Interviewer: The target is a plasmid stabilization protein from Hyphomicrobiales: MRSIRVSRTFNDQLNALLAYGEERFGRAVAEEKKTLVYAIIRDHLAWFPASHIRDPELGLHFYPVTHTPFTLVYDFDEAELRIHFVLHQRADRGSLDPGDVAW

The starting nanobody, numbered sequentially along its chain, is: QVQLVESGGGSVQAGGSLRLSCAASGVTFIIRSMGWFRQAPGKQREFVAAIPVSGGKTYYADSVKGRFTITRDNAKNTMYLQMDSLKPEDTAVYYCNALIEINELYWKLYWGQGTQVTVSS

Structure prediction before any mutation:
């Protein structure tokens, strides 16, 4: 169990993705996806952040959120879970720059 | 200042029951979840149970499933752990914690100071 920090970049990205999803699928679907994203952060990653999906070049973990098209990008230590980005599942991971995160 | 205070610890014979309480005070922010951990002498602190505030799923360690029940009183900012069918292996200091939303970007984990539970055979 860890303290949780999400970046300003993650917050902006999630809001943009949810706004797009609300436009296409309605408010109820967008709220459900938002709930699933935060539930995974609080109820899974804060406890068990050592996912098998780690990119050694970026030094970041990638976690696809079930029943959403979203992937969380994060790191952690013993005290803190840090969410850097959220990506659409079709996003090109090769264009991701860890230095683009704002905290 | 946020404070978590455990109570209800004590000594009991194996097969007995205890009820722990964790009262949160000084909370000006939203509590997102609360939980219990324990630490036996010479061992690492281990997870026992957790309860999210907003009616999500409760979680239990396999070693306590079916014997322990976590509940919460939102009006009192108090969490409870009902411990039944206690075993000597449940002997530990029990700590509560709370995950508190400081702002939309930061949720801080706070710990209580612990309460001793001793189960004798």
């Amino acid at each position: 169990m860890r303290s949780i920090r999400v970046s300003r970049t993650f917050n902006d990205q999630l809001n943009a993705l949810l706004a797009y999803g609300e436009e296409r699928f309605g408010r109820a679907v967008a709220e459900e996806k938002k709930t699933l994203v935060y539930a995974i952060i609080r109820d899974h990653l804060a406890w068990f952040p050592a996912s098998h999906i780690r990119d050694p070049e970026l030094g970041l973990h990638f976690y696809p959120v079930t029943h959403t098209p979203f992937t969380l990008v994060y790191d952690f230590d013993e005290a803190e879970l840090r969410i850097h980005f959220v990506l659409h599942q079709r996003a090109d991971r090769g264009s991701l720059d860890p230095g683009d995160v704002a905290w | 200042q946020v404070q978590l205070v455990e109570s209800g610890g004590g000594s009991v014979q194996a097969g007995g029951s205890l009820r722990l309480s964790c009262a949160a005070s000084g909370v000006t922010f939203i509590i997102r979840s609360m939980g219990w951990f324990r630490q036996a002498p010479g061992k690492q602190r281990e997870f026992v149970a957790a309860i999210p505030v907003s009616g999500g799923k409760t979680y239990y360690a396999d070693s306590v499933k079916g014997r322990f029940t976590i509940t919460r009183d939102n009006a009192k900012n108090t969490m409870y752990l009902q411990m039944d069918s206690l075993k000597p292996e449940d002997t530990a200091v029990y700590y509560c914690n709370a995950l508190i939303e400081i702002n939309e970007l930061y949720w801080k984990l706070y710990w209580g100071q612990g309460t001793q539970v001793t189960v004798s055979s």

Designer: All structures and effects discussed here are a model's predictions, plausible but untested by experiment.

Interviewer: What does P52→L, in the binder's CDR2, do?

Designer: Predicted affinity hardly moves, so the starting sequence remains our template. Proline has no consistent partner here, and leucine only grazes target D43, apparently too little to matter.

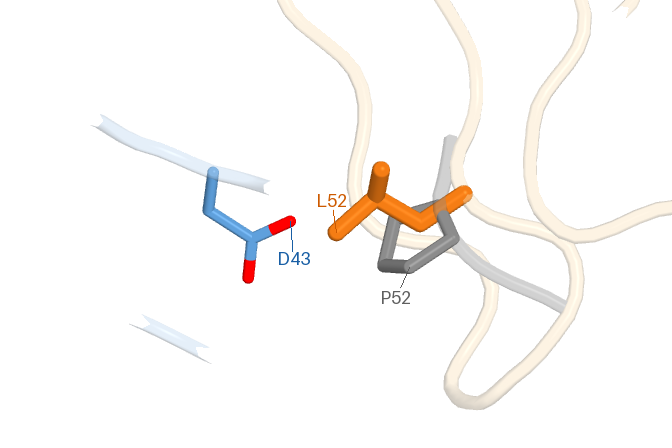
P52→L beside target D43, with the old side chain gray, the new one orange and the target blue. Throughout, dashed lines are the polar contacts of just the one model drawn; a bond that most other predictions lack is treated as absent in the text.

Interviewer: What about W107→F together with L109→A, in CDR3?

Designer: The pair is predicted to boost binding and becomes the template. Both smaller residues preserve backbone hydrogen bonds to the target strand, F107 with I4 and A109 with S3, along with their packing partners. Binder S33 gains a hydrogen bond to target W47, while binder E104 loses one to N11. Less bulk may let the nanobody settle differently, but neither mutation can be credited alone.

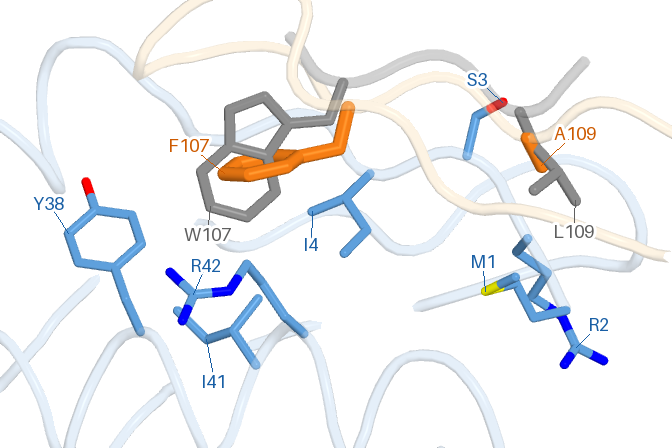
W107→F and L109→A with target M1 through I4, Y38, I41 and R42.

Interviewer: And L99→R, also in CDR3?

Designer: The calculation strongly disfavors it, so L99 stays. Leucine rests against target M1, I4 and R42. Arginine adds hydrogen bonds to the backbone of target R2 and R42, but binder S33 loses its hold on W47. A positive charge probably fits badly among these nonpolar and basic neighbors.

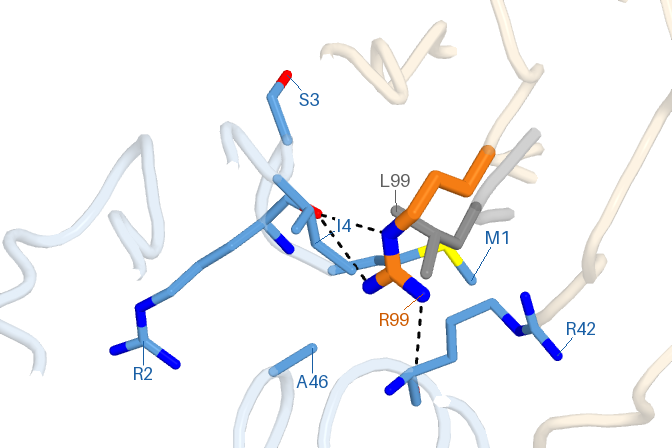
L99→R among target M1 through I4, R42 and A46.

Interviewer: How does A50→Y in CDR2 fare?

Designer: It is a poorer predicted binder and is dropped. Alanine sits against target W47. Tyrosine keeps that contact and hydrogen bonds to the backbone of target D43, but binder S33 and Y59 lose target W47 and F48, respectively. The ring may crowd its neighbors.

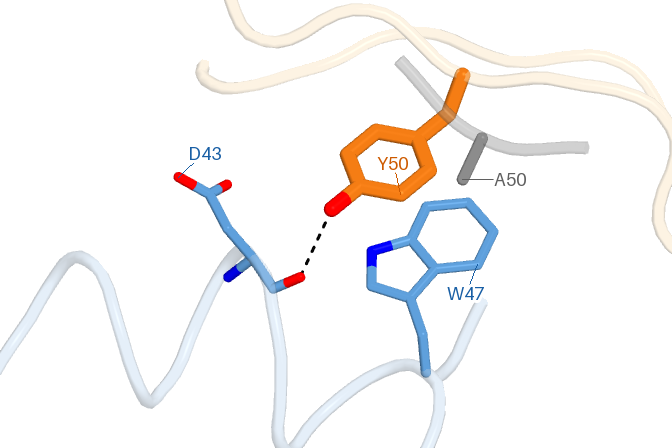
A50→Y with target D43 and W47.

Interviewer: Suppose CDR3 takes both L99→Y and A109→P.

Designer: Predicted affinity falls sharply, and neither is kept. Tyrosine reaches target A46 and W47 but gives up R42. Proline, which has no backbone NH, loses alanine's hydrogen bond to target S3. Crowding at 99 or poorer strand pairing at 109 could be responsible, and this design cannot separate them.

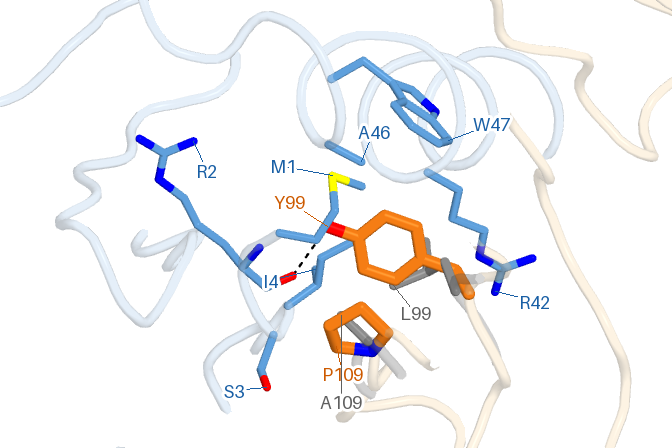
L99→Y and A109→P with target M1 through I4, R42, A46 and W47.

Interviewer: What happens with N97→V, at the base of CDR3?

Designer: The modelled interaction gets stronger, and V97 joins the template. Asparagine touches target M1 and hydrogen bonds to its backbone. Valine gives up that bond but contacts both M1 and W47, and binder W111 also meets M1. A compact nonpolar group seems to suit the methionine and tryptophan better than an amide does.

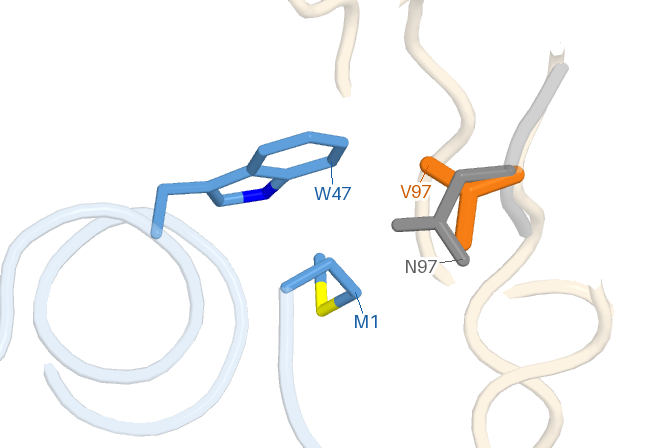
N97→V with target M1 and W47.

Interviewer: How about E104→Q with K108→Y, in the same loop?

Designer: Together they are predicted to diminish binding, so both are left out. Old and new residues alike only skim the target, 104 near N11 and Y38, and 108 near S3. The contacts don't explain the decline.

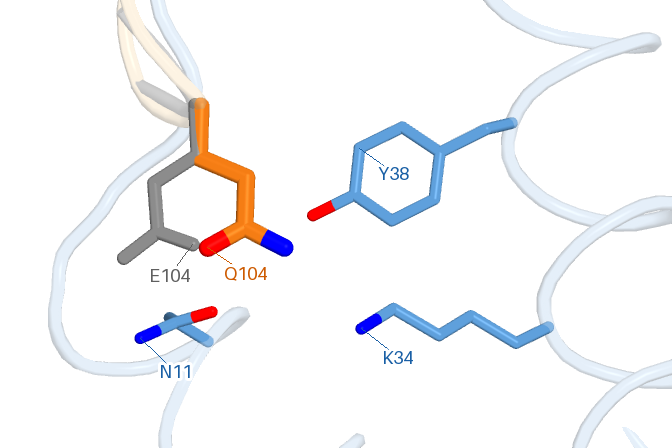
E104→Q near target N11, K34 and Y38.

Interviewer: What comes of reversing a charge in CDR1, with R32→D?

Designer: The calculation is essentially indifferent, and R32 remains. Binder R32 lies close to target R42, positive beside positive. Aspartate turns that into a salt bridge, yet brings no clear benefit, perhaps because the attraction is offset by the cost of shedding water.

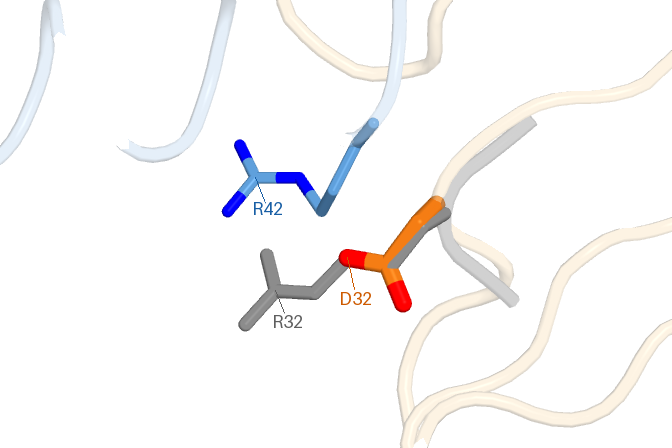
R32→D beside target R42.

Interviewer: And Y106→N in CDR3?

Designer: The modelled interaction weakens, so tyrosine is retained. It lies against target S3 and R5, whereas asparagine merely brushes I4 and R5. The broad ring probably covers the strand in a way a short amide cannot.

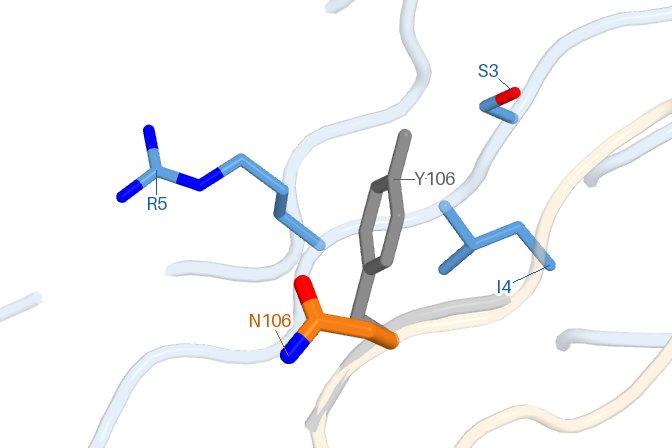
Y106→N along target S3, I4 and R5.

Interviewer: What does Y59→L do in CDR2?

Designer: Predicted binding is about the same, and the template is unchanged. Tyrosine leans on target F48, while leucine makes only glancing contact with F48 and D43. That ring contact appears dispensable.

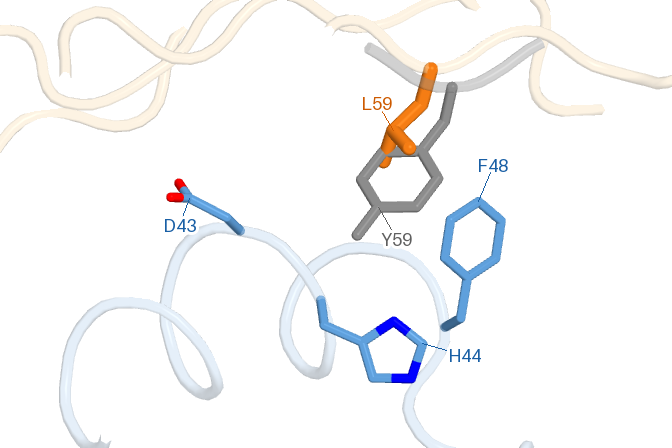
Y59→L near target D43, H44 and F48.

Interviewer: Back in CDR3, what about F107→N?

Designer: Predicted affinity holds roughly level, and F107 stays. Asparagine preserves the backbone pairing and packing with target I4, and replaces packing against R42 with a hydrogen bond. Binder E101 also gains a salt bridge to R42. These polar contacts may compensate for the missing ring.

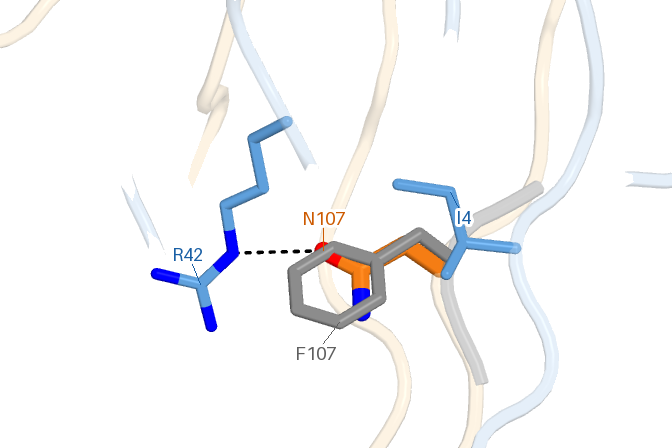
F107→N with target I4 and R42.

Interviewer: And S54→N in CDR2?

Designer: It is neither favored nor disfavored by the calculation, and is not carried forward. Neither small polar residue makes lasting contact with the target.

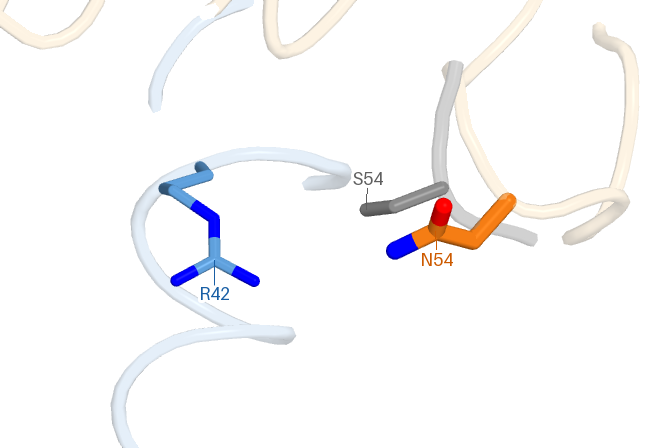
S54→N shown with target R42.

Interviewer: How does V97→W in CDR3 turn out?

Designer: This design is a much poorer predicted binder, so valine stays. Tryptophan touches the same target residues, M1 and W47, but binder S33 loses its hydrogen bond to W47 and binder Y59 shifts from F48 to D43. The large ring probably pushes the surrounding interface out of place.

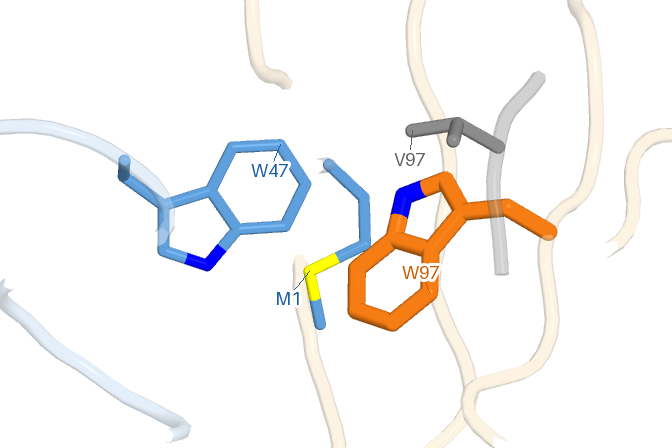
V97→W with target M1 and W47.

Interviewer: What about L99→P, nearby?

Designer: Predicted affinity falls, and leucine is kept. Proline still meets target M1 but loses I4 and R42. It seems too short to span that surface, and it also constrains the loop's backbone.

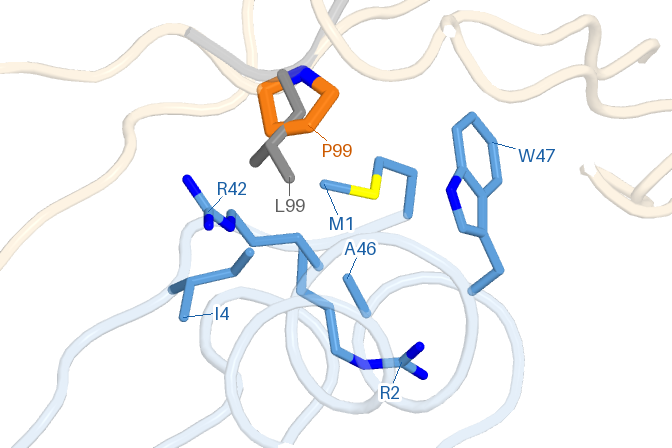
L99→P among target M1, R2, I4, R42, A46 and W47.

Interviewer: And R32→Y in CDR1?

Designer: The calculation favors it, and Y32 enters the template. Tyrosine lies against target R42 without arginine's like charge, while binder S33 and Y106 gain packing with W47 and I4. Aspartate also removes the repulsion and brings those gains, so the advantage plausibly comes from an aromatic surface against the target's arginine.

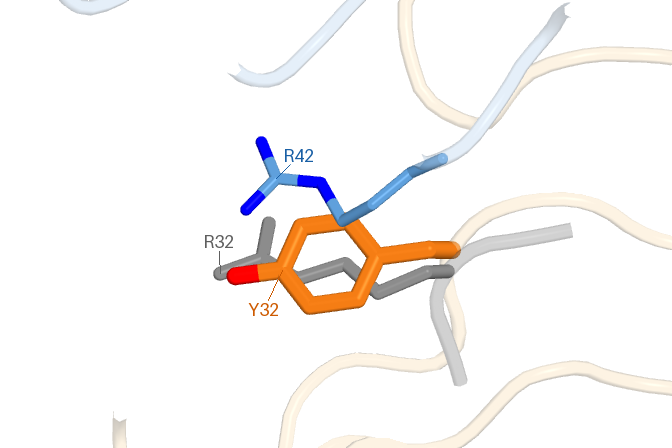
R32→Y beside target R42.

Interviewer: What does Y59→H in CDR2 give?

Designer: The modelled interaction is about as strong as before, so Y59 remains. Histidine's smaller ring maintains the contact with target F48. Binder S33 adds a hydrogen bond to the backbone of target R42, without evident benefit.

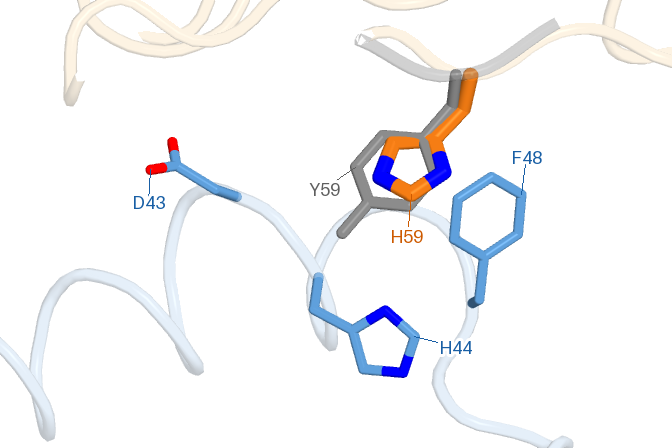
Y59→H near target D43, H44 and F48.

Interviewer: Which design comes out best overall?

Designer: The one carrying R32→Y, N97→V, W107→F and L109→A, a far better predicted binder than the start: QVQLVESGGGSVQAGGSLRLSCAASGVTFIIYSMGWFRQAPGKQREFVAAIPVSGGKTYYADSVKGRFTITRDNAKNTMYLQMDSLKPEDTAVYYCVALIEINELYFKAYWGQGTQVTVSS

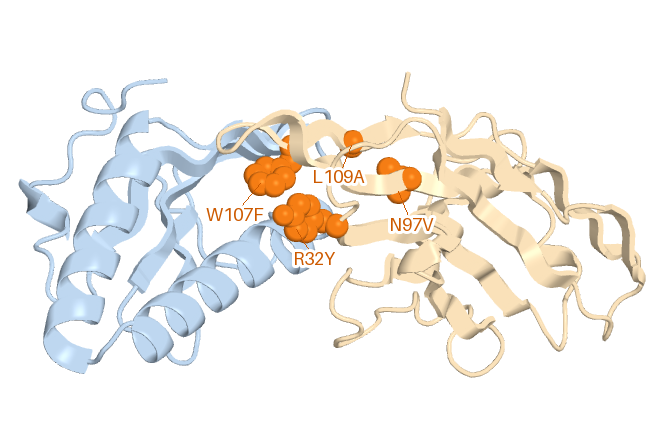
The final complex, with the target pale blue, the binder pale orange and side chains that differ from the start as orange spheres.

Interviewer: So what does this target want from a binder?

Designer: The predictions favor a CDR3 running along the target's N-terminal strand, with backbone hydrogen bonds from binder L105, F107 and A109 to target V6, I4 and S3, and a broad side chain such as Y106 covering it. Phenylalanine at 107 and alanine at 109 are favored as a pair, though 107 also tolerates asparagine.

Around target M1, I4 and W47, they favor modest nonpolar side chains: alanine at binder position 50, valine at 97 and leucine at 99, alongside framework F37 and F47. Against target R42, they prefer tyrosine at 32 to either charged residue tried. Binder positions 52, 54 and 59 look tolerant.

The calculation disfavors large rings at 50 or 97, arginine or proline at 99, and a short amide at 106. Several disfavored designs add hydrogen bonds while disturbing others, such as binder S33's to target W47, so a new contact should be weighed against what it displaces.